Swapping residues in a minibinder against leucine-rich repeat-containing protein 7

The target was leucine-rich repeat-containing protein 7, isoform X11.

Target sequence: MQCLEMTTKRKIIGRLVPCRCFRGEEEIISVLDYSHCSLQQVPKEVFNFERTLEELYLDANQIEELPKQLFNCQALRKLSIPDNDLSNLPTTIASLVNLKELDISKNGVQEFPENIKCCKCLTIIEASVNPISKLPDGFTQLLNLTQLYLNDAFLEFLPANFGRLAKLRILELRENHLKTLPNI

Starting binder: MEDNELKIVIDKKDSESVLKKFFDKKVIEKLLEEIDKMPEDSYFSIYPRKDGKIIIFAYNKDGEKKIVEV

Structure prediction before any mutation:
Amino acid sequence: MQCLEMTTKRKIIGRLVPCRCFRGEEEIISVLDYSHCSLQQVPKEVFNFERTLEELYLDANQIEELPKQLFNCQALRKLSIPDNDLSNLPTTIASLVNLKELDISKNGVQEFPENIKCCKCLTIIEASVNPISKLPDGFTQLLNLTQLYLNDAFLEFLPANFGRLAKLRILELRENHLKTLPNI
Amino acid sequence: MEDNELKIVIDKKDSESVLKKFFDKKVIEKLLEEIDKMPEDSYFSIYPRKDGKIIIFAYNKDGEKKIVEV
């Protein structure tokens, strides 16, 4: 058995083997990592941990949509889904009120929903390499945002009140098509 | 850089649109004056500091860098 103390994390790494115990008989799972698992769907086992899951990694799969049940995981602080085939973020994302970090880079996401403003705890958004032509006005209500990456995103406009993001420390906007708006 | 309040990374062609969201017209004019001196394929890391100074790192496509203070 190689479920060892050698890994400094002692975290559950989800693949086709959902429980990689580090010797503890813990039913509390807070981190699941399915990166590089050739997934086409979020694994159903994720939904068994909706009360305790804090971090979910789905990096580099072929997931096309996020199921409704994912948004019952209200303890989520980090959702990482870079390099997938997503086309949208569902409005149910608003239920992730504790979400601090969102990575949807390298997808086909076309917009953030207006109710992204409900995710008040967001501090880091990595959304580079998506066909996002504009951000909703609700985006400017993410007052805890410190890092925003929107490189290669086809952005044409930023919201008028974008400067209200007073905690922003990193803003990356390379490879866009930003136009100057008339005052609205 | 640890005392910077904001780091903005933008291409030359998008600079005016982005800078208008964060700075007053007079400051924007000074920043654009320096940005306009750089090649069209340049990109910039712009660091407004607490003391009111703004540091611009200008990069070309090969990653070569220039530093300008405004």
């Amino acid at each position: 058995m190689q479920c060892l103390e050698m890994t400094t994390k002692r975290k559950i790494i989800g693949r086709l083997v959902p429980c990689r115990c580090f010797r503890g008989e813990e039913e509390i799972i807070s981190v699941l990592d399915y990166s590089h698992c050739s997934l086409q769907q979020v694994p159903k086992e994720v939904f068994n941990f909706e009360r305790t899951l804090e971090e979910l990694y789905l990096d580099a799969n072929q997931i096309e949509e996020l199921p409704k049940q994912l948004f019952n995981c209200q303890a989520l602080r980090k959702l990482s889904i870079p390099d997938n085939d997503l086309s949208n973020l569902p409005t149910t994302i608003a239920s992730l009120v504790n979400l601090k970090e969102l990575d949807i880079s390298k997808n086909g996401v076309q917009e953030f929903p207006e109710n992204i403003k409900c995710c008040k705890c967001l501090t880091i958004i990595e959304a580079s390499v998506n066909p996002i032509s504009k951000l909703p006005d609700g985006f400017t209500q993410l007052l805890n945002l410190t890092q925003l990456y929107l490189n290669d995103a086809f952005l044409e406009f930023l919201p008028a009140n974008f400067g209200r993001l007073a905690k922003l420390r990193i803003l990356e906007l390379r490879e866009n098509h930003l136009k100057t708006l008339p005052n609205i | 850089m640890e005392d910077n309040e904001l780091k903005i990374v933008i291409d030359k062609k998008d600079s005016e649109s982005v800078l208008k969201k964060f700075f007053d017209k007079k400051v924007i004019e000074k920043l654009l004056e320096e940005i306009d001196k750089m090649p069209e394929d340049s990109y910039f890391s712009i660091y407004p500091r607490k003391d009111g100074k703004i540091i611009i790192f200008a990069y070309n496509k090969d990653g070569e860098k220039k530093i300008v203070e405004v």

All structures and changes in binding described here were predicted by computation, and none was confirmed by measurement.

Round 1 tried L6P in the binder's first strand, where leucine rested against target L168 and R169. The swap was predicted to weaken binding greatly and was dropped. No reliable bound structure emerged. Proline lacks a backbone NH and fits strands poorly, so it probably disturbed the hydrogen bonds between neighbouring K7 and the target backbone.

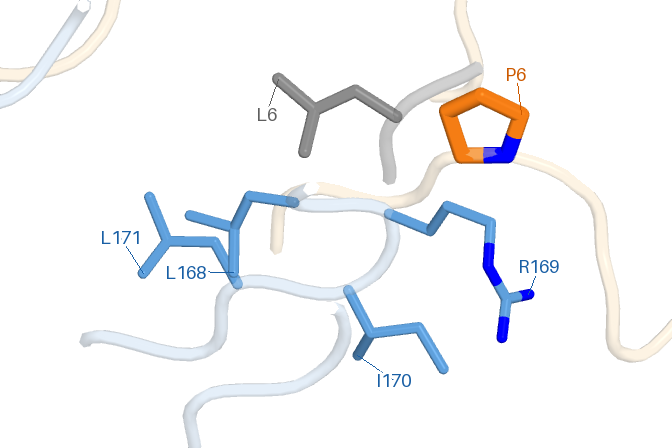
L6P beside target L168, R169, I170 and L171, with the old side chain gray, the new one orange and the target blue. Dashes in these pictures mark polar contacts in a single prediction; the text counts only contacts that most of the models share.

Round 2 combined N4F, I8T and F22Y. Binder N4, in a loop, and I8, in the first strand, grazed target R169 and L171 respectively, while F22 in the first helix sat against target F162, G163 and L171. Relative to the working design, this variant was expected to bind far worse. It could not be placed with confidence. Burying a tyrosine hydroxyl in a greasy patch may have been costly, though no swap was isolated.

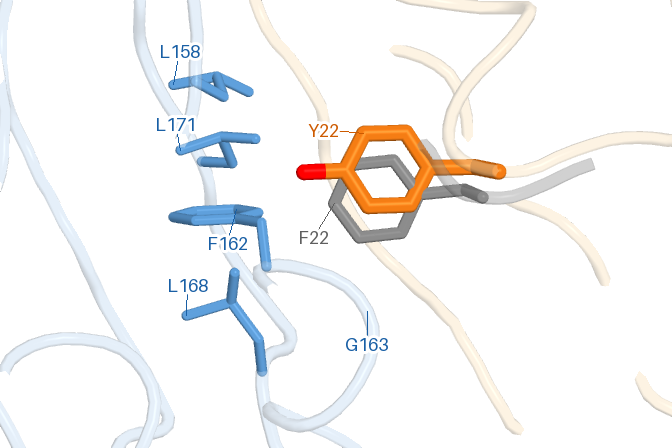
F22Y among target L158, F162, G163, L168 and L171.

Round 3 paired F22Y with V18H, replacing a first-helix valine that touched target L173. Predicted affinity fell sharply, and the starting sequence remained the working design. Again the complex was uncertain. Both swaps put polar groups on the helix's hydrophobic face, and either could have been responsible.

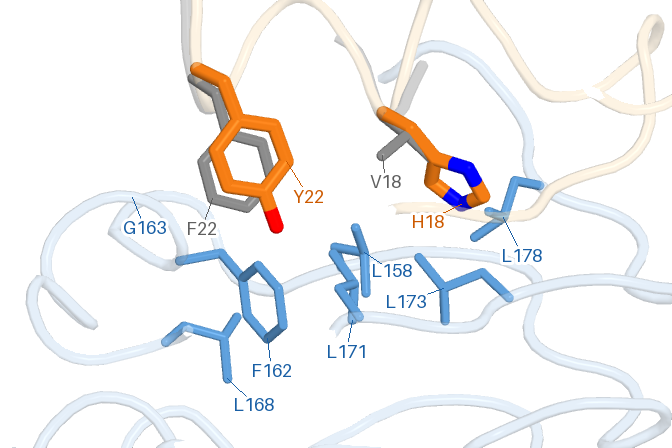
V18H and F22Y, overlaid on the earlier design's pose, near target F162, L171 and L173.

Round 4 tried K7Q and K21M. Binder K7 paired its backbone with target R169 and L171, while K21, in the first helix, touched target L158 and hydrogen-bonded to the P159 backbone. Binding was predicted to stay about the same, and neither swap was kept. Q7 preserved the pairing, as expected for bonds that need no side chain. M21 traded the hydrogen bond for contact with target F162, perhaps an even exchange.

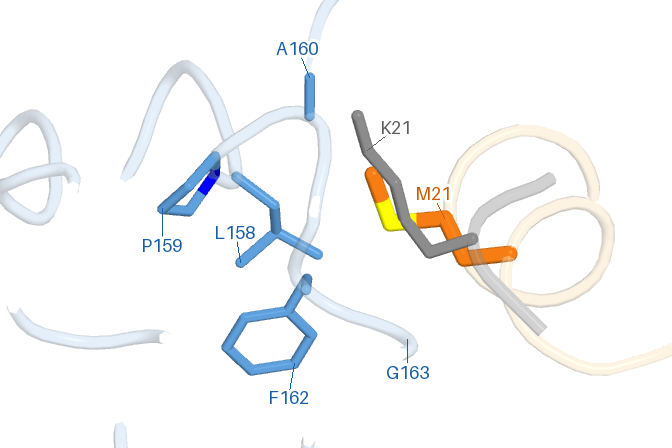
K21M near target L158, P159 and F162.

Round 5 made D11K in the first strand. The aspartate formed a salt bridge with target R174 and hydrogen-bonded to the backbone of E175, despite that residue's like charge. The variant was predicted to bind far worse than the working design. No dependable pose was found, but the likely cause was replacing attraction to R174 with repulsion.

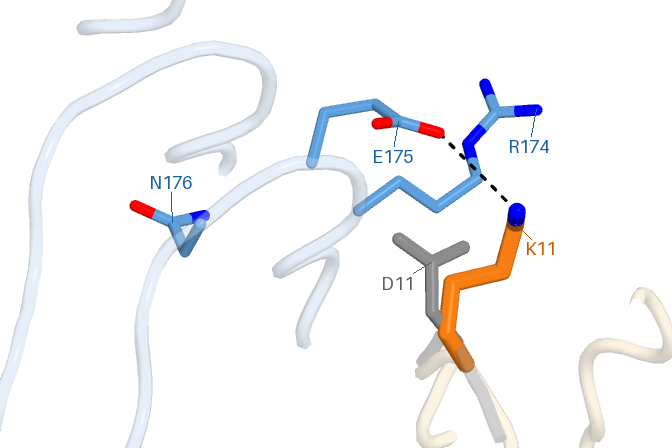
D11K beside target R174, E175 and N176.

Round 6 tried K21Y, replacing the lysine that met target L158 and P159. Computed affinity increased, and this became the working design. Y21 lay against target L158, A160 and F162 and hydrogen-bonded to the L158 backbone. Its ring plausibly covered this mostly nonpolar patch better than lysine had, while retaining a polar link that methionine lacked.

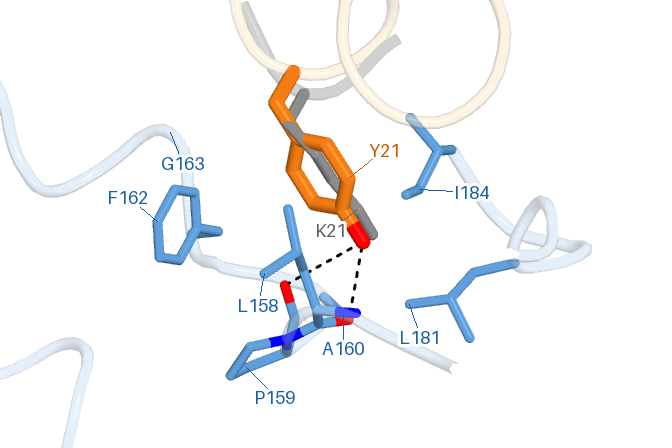
K21Y with target L158, P159, A160 and F162.

Round 7 combined D14F and V18T in the first helix. Binder D14 touched target L178 and hydrogen-bonded to its backbone, and V18 contacted target L173. The pair was predicted to weaken binding greatly. F14 still reached L178 but lost the hydrogen bond, and T18 only brushed target L158 and L173. Binder S17 also lost contacts with target L178 and T180. The helix seemed less well seated, which a new salt bridge from binder K7 to target E172 apparently could not offset.

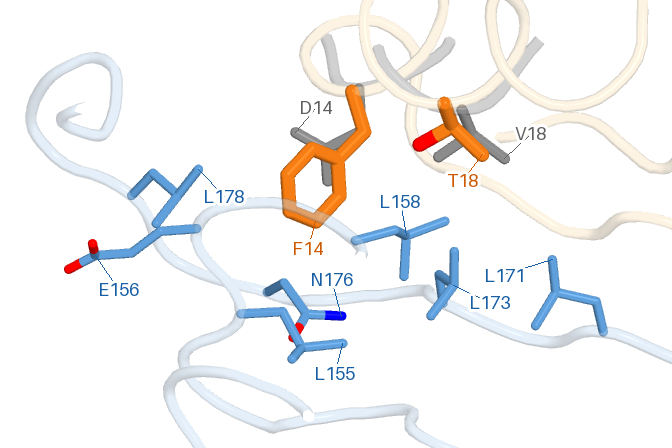
D14F and V18T near target L158, L173, N176 and L178.

Round 8 made K65E in the fourth strand, at a position with no lasting target contact. It was expected to bind about as well as the working design and was not retained. E65 also stayed clear of the target, which likely explained why reversing this charge mattered so little.

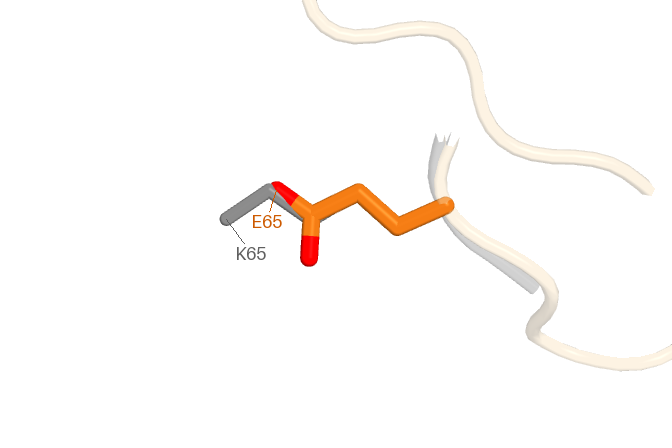
K65E, with no target residue near enough to draw.

Round 9 put E5Y, V9R and D11W into the first strand. Binder E5 grazed target R169, V9 paired with the backbone of target L171 and L173 while touching E172 and R174, and D11 held the salt bridge. Modelled affinity dropped steeply. No convincing complex resulted. Removing the aspartate and adding an arginine near target R174 were both plausible causes, but they could not be separated.

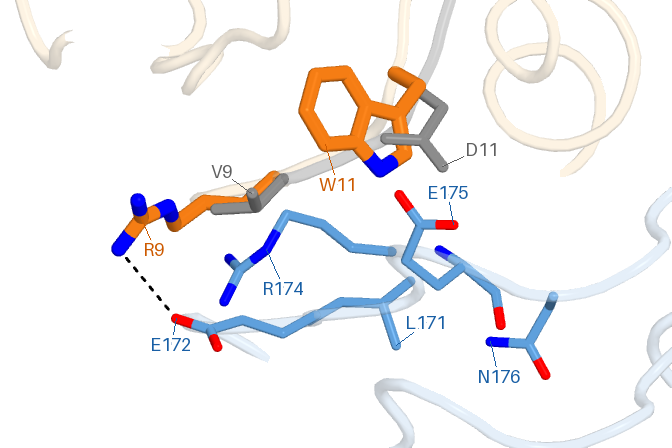
V9R and D11W beside target E172, R174 and E175.

Round 10 tried D14L and Y43N. Binder D14 bonded to the target L178 backbone, and Y43, in the second strand, leaned on target R174. The calculations predicted much weaker binding. L14 touched target N176, H177 and L178 without that bond, and N43 still met R174. Elsewhere, the binder lost its D11 salt bridge, K13's hydrogen bond to target N176 and S17's packing against L178. Extra nonpolar contact seemingly could not replace this polar network.

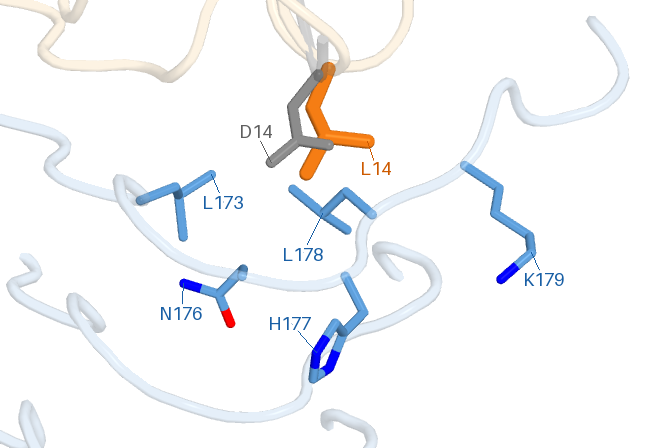
D14L near target N176, H177 and L178.

Round 11 combined I8K, D14L and F22M. The old residues had respectively grazed target L171, bonded to L178, and rested against F162 and L171. Compared with the working design, predicted binding was far worse. With no trustworthy pose, I could only suspect some mix of a charge near hydrophobic surface, a missing hydrogen bond and a lost aromatic ring.

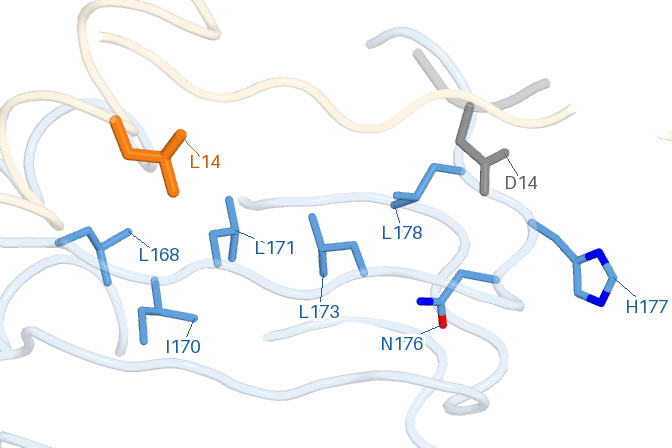
D14L, overlaid on the earlier design's pose, near target N176, H177 and L178.

Round 12 made S17D in the first helix. Serine nestled against target L178 and K179 and hydrogen-bonded to L178 and T180. Predicted affinity decreased, so the swap was dropped. D17 kept only the bonds to T180, and binder D14 lost its bond to the L178 backbone. A larger, charged side chain probably fitted this close approach poorly.

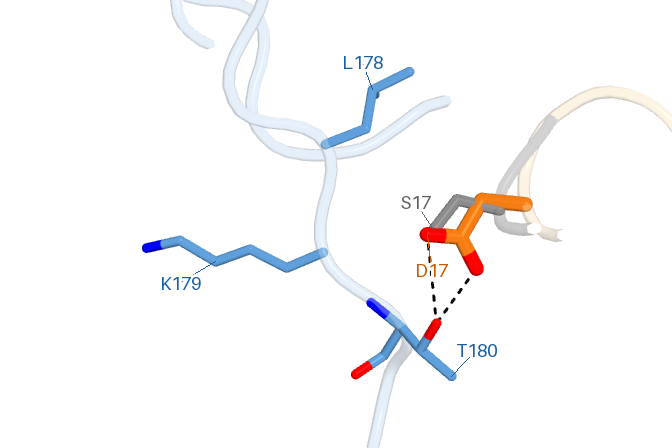
S17D beside target L178, K179 and T180.

Round 13 paired K7R, at the lysine bonded to the target R169 and L171 backbone, with F22W, at the ring touching target F162 and L171. Together they were predicted to weaken binding. Both new residues kept those contacts, and R7 added target I170, but binder D14 lost its bond to target L178 and S17 its packing there. The bulkier tryptophan may have shifted the helix, although it was not tested alone.

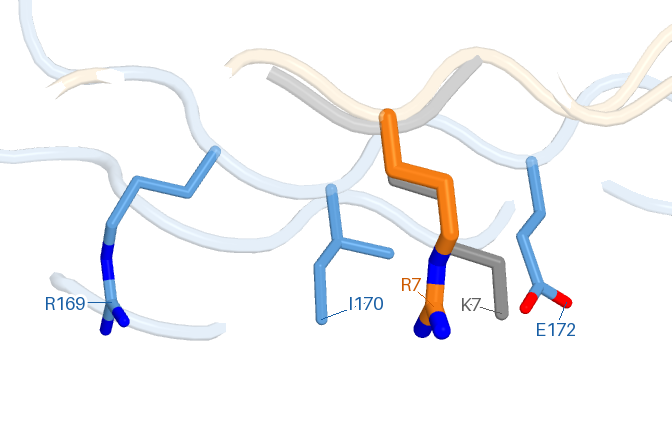
K7R near target R169, I170 and E172.

Round 14 tried I10V, S17A and E40D. Binder I10, in the first strand, brushed target L173, S17 engaged target L178 through T180, and loop residue E40 had no stable contact. This variant was predicted to bind better than the working design and replaced it. A17 still fitted against L178 and K179 without serine's hydrogen bonds, while V10 and D40 gained no contacts. Small size may have mattered more than polarity at position 17, but the credit belonged to the set.

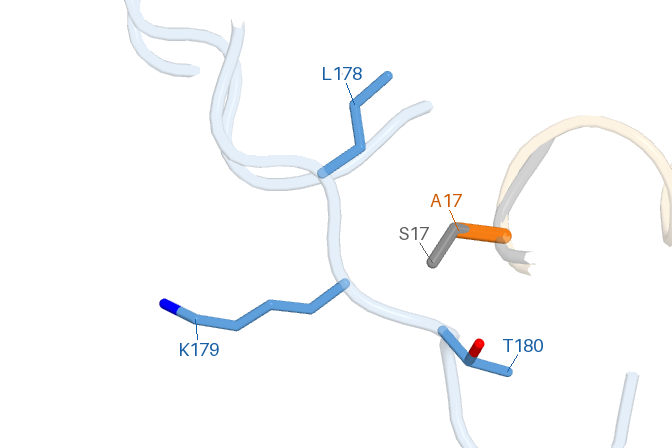
S17A beside target L178, K179 and T180.

Round 15 combined I28V in the second helix with P48R in the second strand, neither position being in sustained contact with the target. Computed affinity rose, and both swaps were carried forward. The new residues made no steady contacts either, so the interface did not explain the gain. Removing a strand proline might have helped the binder's own fold.

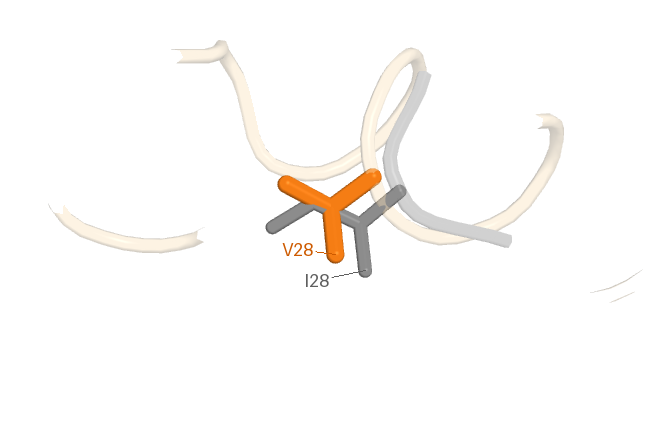
I28V, with no target residue near enough to draw.

Round 16 made Y21L. By then the tyrosine covered target L158, P159, A160, F162 and G163 and bonded to the L158 and P159 backbone. Binding was predicted to be about unchanged, and tyrosine stayed. L21 touched only L158 and A160, but binder E16 and A17 picked up target T180, and F22 reached G163. Those contacts may have compensated, suggesting that tyrosine's ring and hydroxyl were not essential in this background.

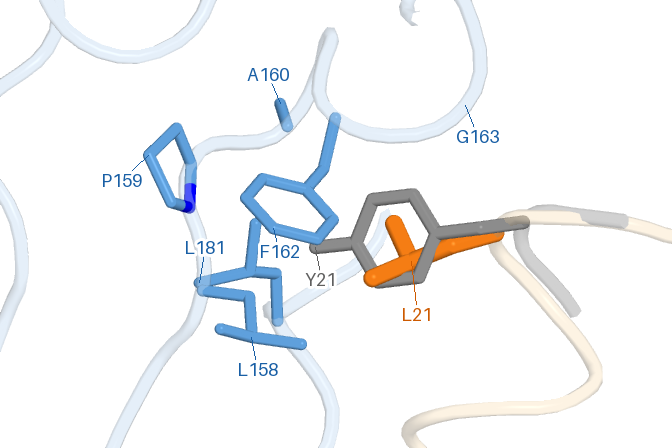
Y21L among target L158, P159, A160 and F162.

Round 17 tried L6I, K20A and F22L. Binder L6 lay against target L168 and R169, first-helix K20 against target T180, and F22 against target F162 and L171. The variant was predicted to bind worse than the working design and was set aside. I6 kept its contacts, but A20 only skimmed target I184, L22 had no steady partner, and binder Y21 lost its bond to target P159. The helix swaps therefore looked the likelier causes.

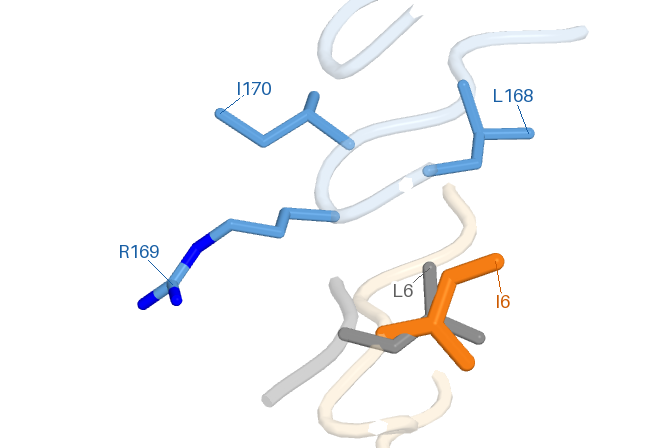
L6I beside target L168, R169 and I170.

The best design came from round 15 and carried I10V, S17A, K21Y, I28V, E40D and P48R. It was predicted to bind far better than the start, with a confidently modelled interface.

Final binder: MEDNELKIVVDKKDSEAVLKYFFDKKVVEKLLEEIDKMPDDSYFSIYRRKDGKIIIFAYNKDGEKKIVEV

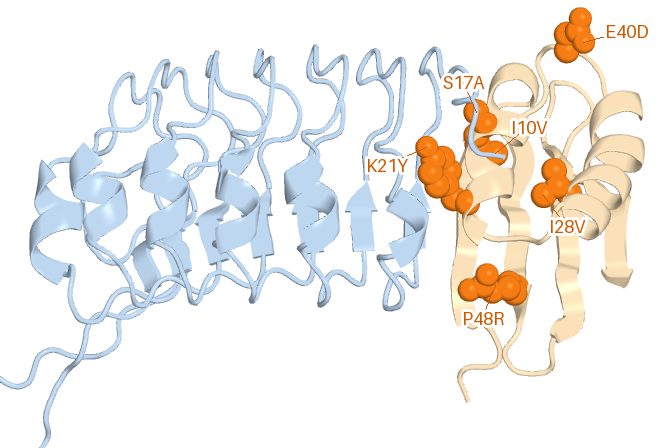
The final complex, with the target pale blue, the binder pale orange and side chains changed from the start as orange spheres.

Overall, the predictions favored a binder strand paired with target R169, L171 and L173 through the backbone of positions 7 and 9, with an aliphatic residue at 6 and with D11 and Y43 meeting target R174. Along the binder's helix they favored aspartate at 14 for the target L178 backbone, a small residue at 17, nonpolar valine at 18, tyrosine or leucine at 21 over target L158 and A160, and phenylalanine at 22 against target F162 and L171. They argued against proline at 6, a positive charge at 11 and aspartate at 17. Every replacement at 14, 18 or 22 also accompanied weaker predicted binding, though always alongside other swaps.